# Mutations at the interface of an antibody Fv with RecO

The target is the DNA repair protein RecO from Streptococcus: MQKTLELMEQGLDYEVLTNIFEIQILSRFGVSLNFHECRFCHRVGLPFDFSFTYSGVLCPEHYDKDERRSHLEPNIPYLLDQFQAVQFSELETISLKSELKKQLRKVIDQIYEEYVGIHLKSKKFIDSLGDWGEILKNKESK

The starting Fv, with its heavy chain (HC) and light chain (LC) each numbered sequentially: VH: EVQLQESGPSLVKPSQTLSLTCSVTGDSVTRDQWSWIRKFPGNKLEYMGYINGGGSTYYHPSLKSRISITRDTSKNQYYLQLNSVTTEDTATYYCASTYSYVWGAGTTVTVSS VL: DIVLTQSPATLSVTPGDSVSLSCRASQSIGQLLHWYQQKSHESPRLLIKYATSRLSGIPSRFSGSGSGTDFTLSINSVETEDFGMYFCQQFFDSPKTFGGGTKLEIK

Structure prediction before any mutation:
Amino acid sequence: MQKTLELMEQGLDYEVLTNIFEIQILSRFGVSLNFHECRFCHRVGLPFDFSFTYSGVLCPEHYDKDERRSHLEPNIPYLLDQFQAVQFSELETISLKSELKKQLRKVIDQIYEEYVGIHLKSKKFIDSLGDWGEILKNKESK
Amino acid sequence: EVQLQESGPSLVKPSQTLSLTCSVTGDSVTRDQWSWIRKFPGNKLEYMGYINGGGSTYYHPSLKSRISITRDTSKNQYYLQLNSVTTEDTATYYCASTYSYVWGAGTTVTVSS
Amino acid sequence: DIVLTQSPATLSVTPGDSVSLSCRASQSIGQLLHWYQQKSHESPRLLIKYATSRLSGIPSRFSGSGSGTDFTLSINSVETEDFGMYFCQQFFDSPKTFGGGTKLEIK
Repeated sequence: MQKTLELMEQGLDYEVLTNIFEIQILSRFGVSLNFHECRFCHRVGLPFDFSFTYSGVLCPEHYDKDERRSHLEPNIPYLLDQFQAVQFSELETISLKSELKKQLRKVIDQIYEEYVGIHLKSKKFIDSLGDWGEILKNKESK
Repeated sequence: EVQLQESGPSLVKPSQTLSLTCSVTGDSVTRDQWSWIRKFPGNKLEYMGYINGGGSTYYHPSLKSRISITRDTSKNQYYLQLNSVTTEDTATYYCASTYSYVWGAGTTVTVSS
Repeated sequence: DIVLTQSPATLSVTPGDSVSLSCRASQSIGQLLHWYQQKSHESPRLLIKYATSRLSGIPSRFSGSGSGTDFTLSINSVETEDFGMYFCQQFFDSPKTFGGGTKLEIK
């Protein structure tokens, strides 16, 4: 939490930092998602797609396990895996274009709706974070 | 084994619409992200866009006003339409699979009067 | 747009030489980079996915390294079938972009 605020002061992309925070705090809501390896064969380093049904990623050989899988570009599950694993002390400047940031925002919002049952940026979500909610709200208004 | 093959005209007149077909075998067009990529004279590559398994599309911003990528799941094909072509659209056009990394052989399209 | 700068533009070598091809990105792209080979009159062929992972069926003399902004394709002991064009492609952000290519040719 403290490190996230320090990185924001260093001029890193606030939307990306917010996304990293949102992914890393999922465990605080009792949500455990696997973005790193295929849910069925446990292979890594493949063009994954995300499955809400299986709470994780599927490789091409196992796409058939979920006919309603997300159909994400492979860079999205890769970024979500990196966001889940990254230590804030290891972050460097990241620049993402608005289209990719929109895709990240959409999938993260859907994760929270499906597994946590809230809309991000709602007053209810912000209040549930206490000090973090106030900090995020103030940064957005600027 | 996934295989892709482009088909369509080799010559198109300026201001007309370029229409290409990619025929997919060895996988369903609903399972992958299916791309169009072109190579200009001088070996410059440009990623044009895709249609994914769910039917959503992405288009390169410089082409967005005149490009359309569609599919026909019953024929297992996907299509490129590029409106209002000019001589600068002369290129070899490839279809490609994002997940299997396979490219078609390419089809050269010349835009000329 | 993310610019990929490949160097050298042309690399003239004798079979048996070992070479390194450079690709530099205008911003960090993690490991979201592919290396392709295209020989005359052939389709592009993927060699290395995700910067470092050699595709099945690609000879072990090919290897990829790098993360962030600096990437290298290495060919240990070039063979006559290796001559052709090599290009890198990023898929970190839209639009996806390609490098200008390196031509590997016989000396």

All structures and effects on binding are computed, not measured.

## The heavy-chain loops and CDR-L3

The HC Y99D mutant, altered in CDR-H3, ranks far lower than the starting design. The tyrosine rests against target Pro47, Tyr63 and Pro74 and hydrogen-bonds to the backbone of target Leu72. The mutant cannot be placed reliably, probably because a short, charged aspartate cannot cover these largely nonpolar rings.

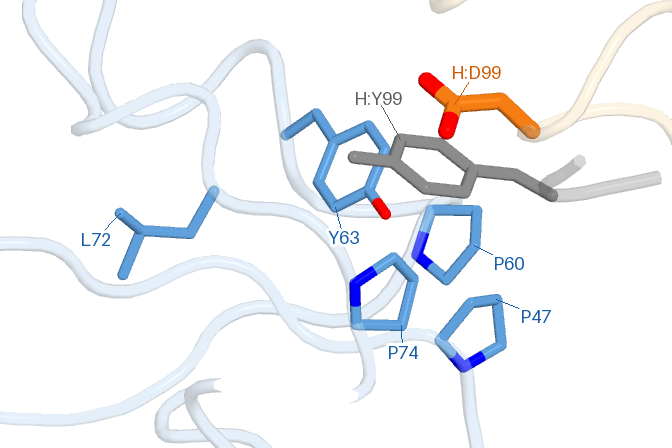
HC Y99D near target Pro47, Tyr63 and Pro74, with the old side chain gray, the new one orange and target residues blue. Dashes in these pictures mark polar contacts in a single prediction; the description keeps to bonds found in a majority of the models.

HC N52H, in CDR-H2, sharply reduces predicted binding. The asparagine forms a hydrogen bond with the backbone of target His71. A bulkier imidazole may not meet the same geometry, although the mutant's position is too uncertain to confirm this.

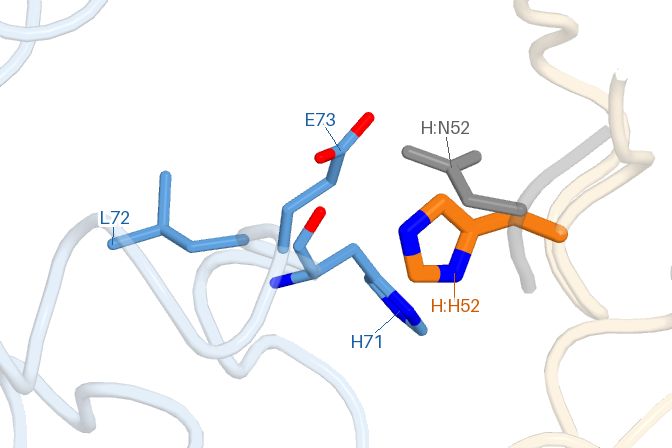
HC N52H beside target His71, Leu72 and Glu73.

In CDR-L3, LC D93F is predicted to destabilize the complex severely. The aspartate contacts target Leu96, Lys97 and Leu100 and hydrogen-bonds to that lysine's backbone. Phenylalanine yields no dependable model, suggesting that a small polar group matters more here than extra hydrophobic surface.

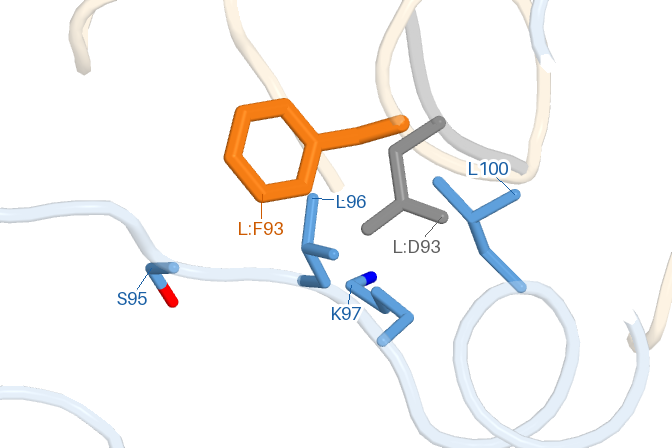
LC D93F overlaid on the earlier design's pose, with target Leu96, Lys97 and Leu100.

With HC Y101R in CDR-H3, the Fv is expected to be a much weaker binder. The tyrosine lies against target Pro47, and aromatic faces generally pair well with proline. Flexible, charged arginine is probably a poor substitute, though its placement is unresolved.

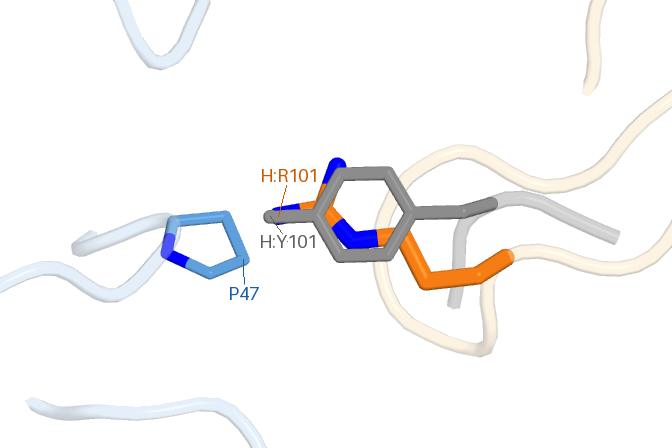
HC Y101R overlaid on the earlier design's pose, with target Pro47.

## CDR-L1, CDR-L2 and CDR-H1

LC G30P, in CDR-L1, ranks far below the starting design, which is still the current lead. The glycine only grazes target Tyr78, so there is little contact to lose. Proline may distort the loop by restricting its backbone, but no reliable structure shows this.

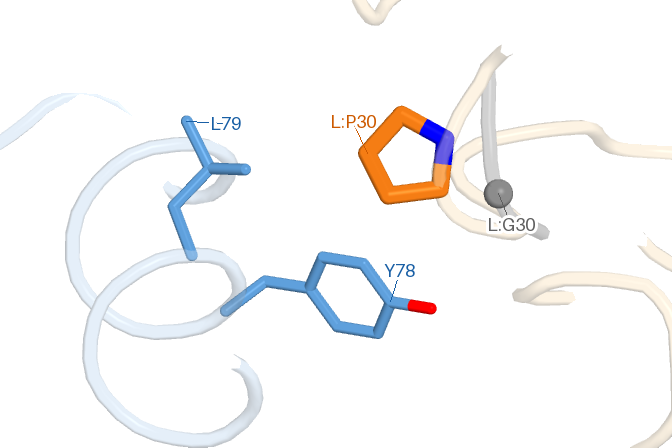
LC G30P near target Tyr78 and Leu79.

LC L55E, in CDR-L2, improves predicted binding, and this mutant becomes the current lead. Neither leucine nor glutamate touches the target consistently, so the contacts do not explain the gain.

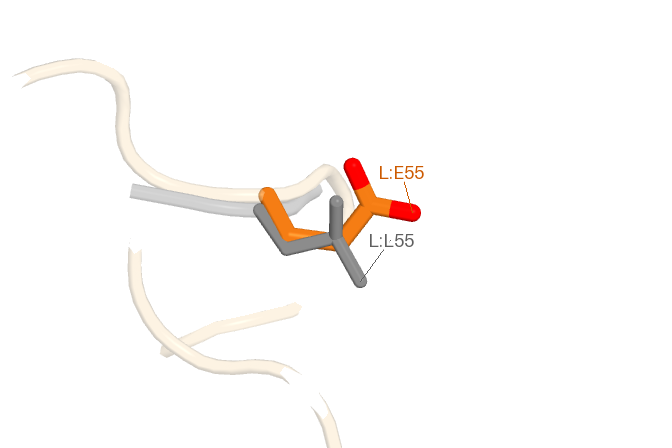
LC L55E, with no target residue close enough to draw.

Predicted binding is greatly reduced when LC G30K is added to the new lead. Glycine's faint contact with target Tyr78 gives way to an uncertain arrangement. One possible cause is the cost of bringing a charge into the mostly hydrophobic target surface around Tyr78, Leu79 and Ile94.

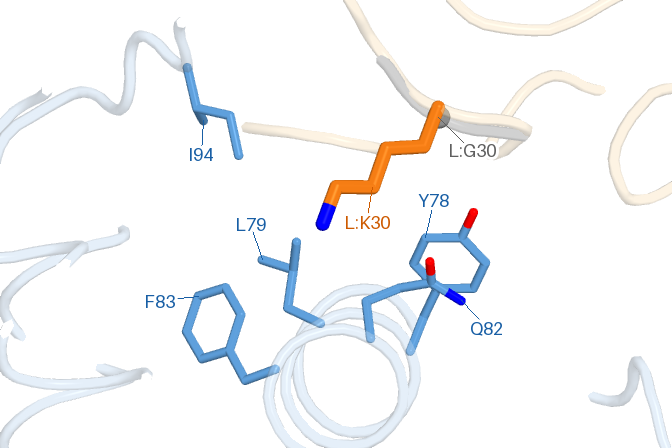
LC G30K overlaid on the earlier design's pose, with target Tyr78, Leu79, Gln82, Phe83 and Ile94.

A mutant combining HC Q33K (CDR-H1), LC Q27T (CDR-L1) and LC Y50I (CDR-L2) ranks much lower. In the lead, HC Gln33 brushes target Glu73, and LC Gln27 hydrogen-bonds to the backbone of target Ser95. LC Tyr50 lies against target Gly45, Leu46 and Tyr78, bonding to that leucine's backbone. The shorter LC side chains may forfeit these bonds, but the mutant has no trustworthy model and no single mutation can be blamed.

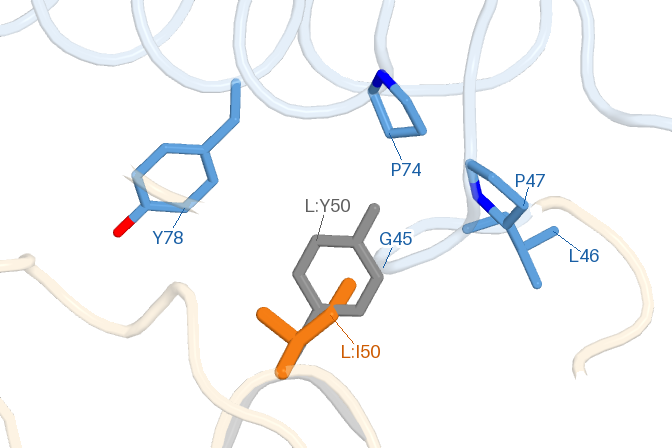
LC Y50I overlaid on the earlier design's pose, with target Gly45, Leu46 and Tyr78.

LC Q31E, in CDR-L1, leaves predicted binding essentially unchanged and is not carried forward. The glutamine bonds to target Tyr78 through its own backbone, whereas glutamate makes only marginal contact. This suggests that neither the side-chain amide nor that hydrogen bond is decisive.

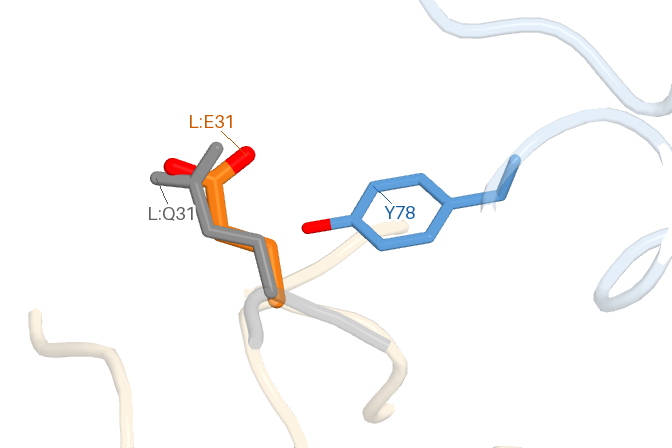
LC Q31E beside target Tyr78.

The LC Y50F mutant is expected to be a weaker binder than the current lead. Phenylalanine still meets target Gly45 and Leu46, but loses the hydrogen bond to the Leu46 backbone and the packing against target Tyr78. Since only a hydroxyl is removed, that group appears to anchor the ring.

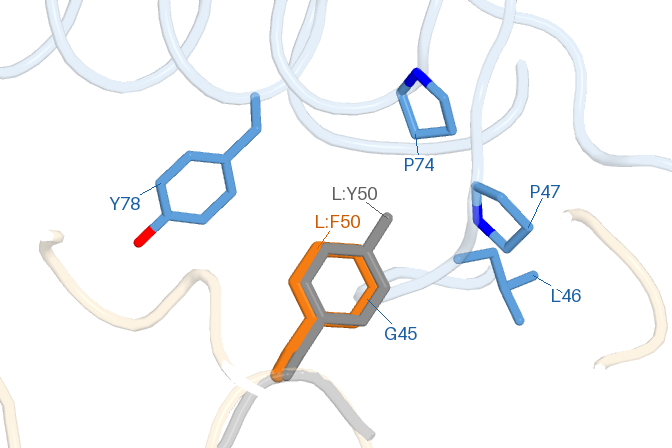
LC Y50F with target Gly45, Leu46 and Tyr78.

Together, HC R31Y (CDR-H1), HC Y99F (CDR-H3) and LC K49L (framework) are predicted to destabilize the complex greatly. HC Arg31 forms a salt bridge with target Asp64, HC Tyr99 bonds to the backbone of target Leu72, and LC Lys49 skims target Gly45 and Leu46. Losing the arginine's charge or the tyrosine's hydroxyl could be costly, but the effects cannot be separated and the new contacts are uncertain.

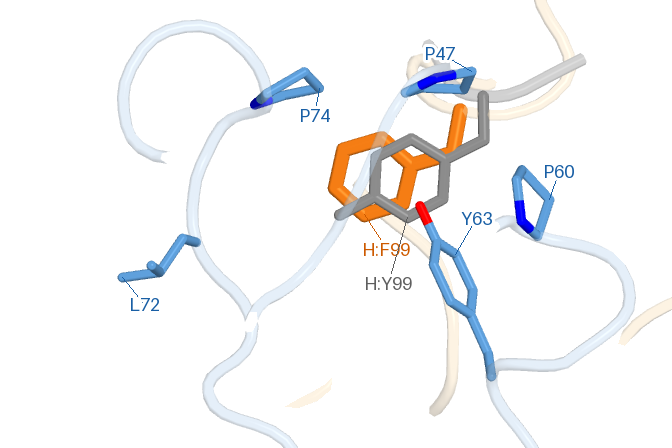
HC Y99F with target Pro47, Tyr63, Leu72 and Pro74.

HC R31T alone ranks far lower than the current lead. Besides pairing with target Asp64, the arginine hydrogen-bonds to the backbone of target Pro60 and, through its own backbone, to target Arg69. Threonine gives no well-defined complex, plausibly because it lacks both the reach and the charge.

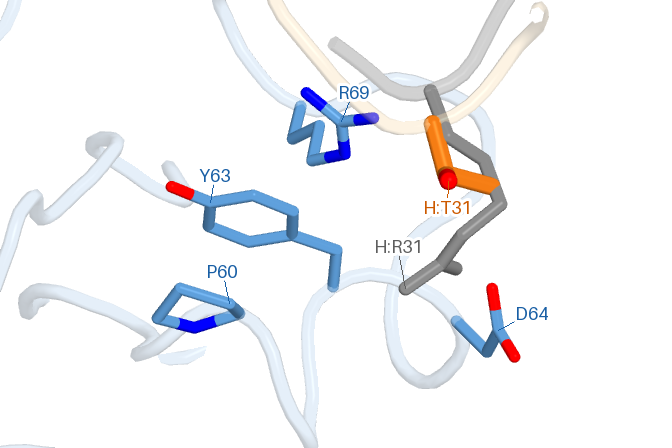
HC R31T near target Pro60, Asp64 and Arg69.

LC G30W is predicted to stabilize the complex and joins LC L55E in the current lead. Where glycine hardly reaches target Tyr78, tryptophan packs against target Tyr78, Gln82 and Ile94. LC Phe91 also gains contact with target Pro74. The site apparently has room for bulk, and a broad, neutral indole seems to suit it better than lysine's charge or proline's rigidity.

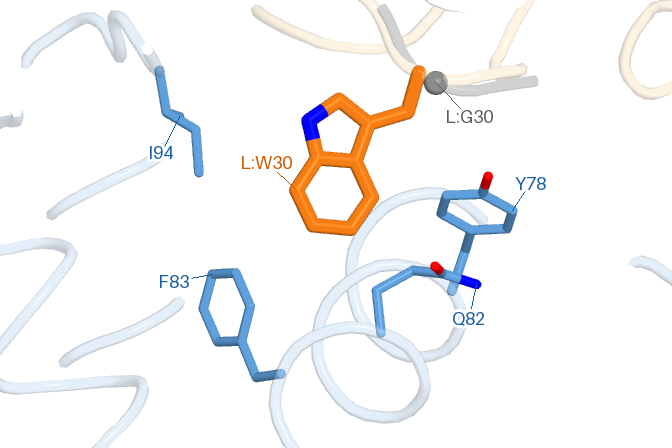
LC G30W with target Tyr78, Gln82, Phe83 and Ile94.

## CDR-H2 and CDR-L3

Combining HC Y58L in CDR-H2 with LC F91L and LC D93T in CDR-L3 strongly reduces predicted binding. HC Tyr58 has no persistent target contact. LC Phe91 lies against target Pro74 and Asn75, its backbone bonding to the latter, while LC Asp93 touches target Lys97 and Leu100 and bonds to the Lys97 backbone. Disruption of CDR-L3 is plausible, but the mutant cannot be positioned with confidence and no mutation is isolated.

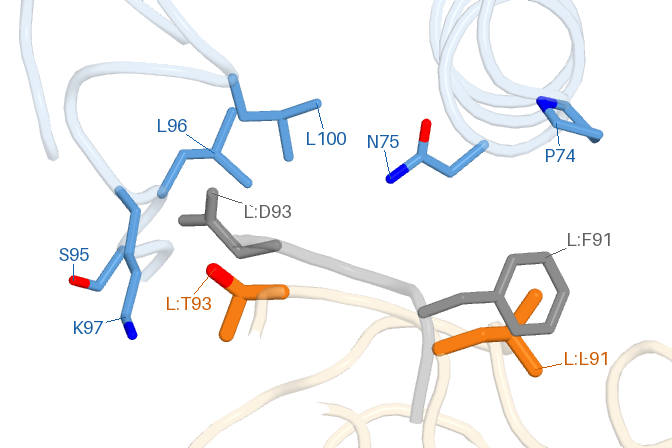
LC D93T and LC F91L with target Pro74, Asn75, Lys97 and Leu100.

The mutant carrying HC G54I (CDR-H2), LC Q31K (CDR-L1) and LC F92L (CDR-L3) ranks higher and becomes the current lead. HC Ile54 packs against target His71, which glycine scarcely reaches. LC Lys31 keeps the bond from its backbone to target Tyr78. LC Leu92 preserves phenylalanine's backbone bond to target Asn75 and its contacts with target Leu79 and Leu96, and extends to target Leu100.

Elsewhere, LC Trp30 gains contact with target Leu79 and the LC Ser94 backbone bonds to target Lys97, while LC Phe91 loses its packing against target Pro74. A closer nonpolar fit may explain the gain, although the credit belongs to the combination.

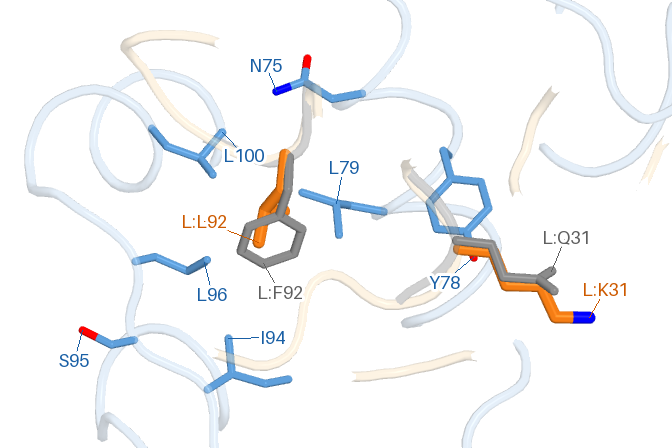
LC F92L and LC Q31K with target Asn75, Tyr78, Leu79, Leu96 and Leu100.

After HC Y50K in CDR-H2, predicted binding is about the same, and the lead keeps its tyrosine. Both side chains lie against target Glu73, with lysine exchanging a hydrogen bond for a salt bridge. HC Gln33 also gains a bond to the backbone of target Leu72. The cost of desolvating the charges may offset these additions.

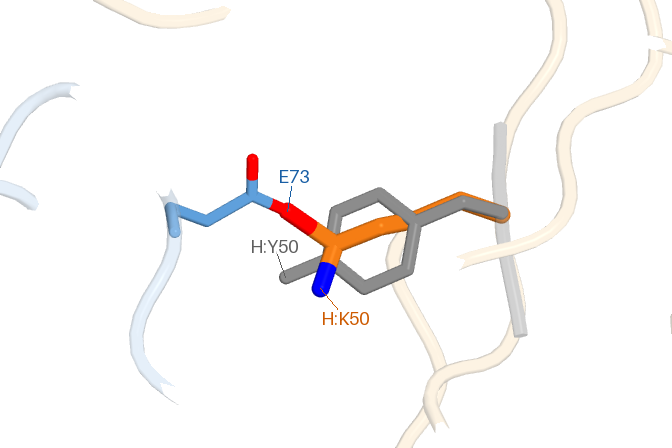
HC Y50K beside target Glu73.

## The interface as a whole

The best design carries HC G54I with LC G30W, Q31K, L55E and F92L. It ranks far higher than the starting Fv, and its interface is modelled with confidence.

Its sequence is: VH: EVQLQESGPSLVKPSQTLSLTCSVTGDSVTRDQWSWIRKFPGNKLEYMGYINGIGSTYYHPSLKSRISITRDTSKNQYYLQLNSVTTEDTATYYCASTYSYVWGAGTTVTVSS VL: DIVLTQSPATLSVTPGDSVSLSCRASQSIWKLLHWYQQKSHESPRLLIKYATSRESGIPSRFSGSGSGTDFTLSINSVETEDFGMYFCQQFLDSPKTFGGGTKLEIK

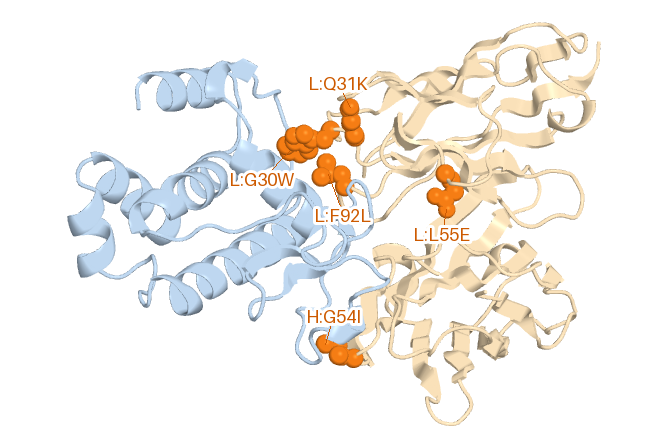
The final complex, with the target pale blue, the binder pale orange and side chains that differ from the start as orange spheres.

The predictions favor aromatic coverage of RecO's nonpolar patches: HC Tyr99 and Tyr101 around target Pro47, and LC Trp30 against target Tyr78, Leu79, Phe83 and Ile94. Aliphatic HC Ile54 and LC Leu92 add packing, although they are supported only as a set with LC Lys31.

They also favor specific polar partners: long, positive HC Arg31 for target Asp64, and HC Asn52, LC Asp93 and the LC Tyr50 hydroxyl for the target backbone. Glutamate is preferred to leucine at LC position 55 for reasons the contacts do not reveal. LC position 31 tolerates glutamate, and HC position 50 accepts tyrosine or lysine opposite target Glu73.

The predictions argue against replacing the CDR-H3 tyrosines with charged residues, shortening HC Arg31, putting bulky rings in place of HC Asn52 or LC Asp93, removing the LC Tyr50 hydroxyl, or placing proline or lysine at LC position 30.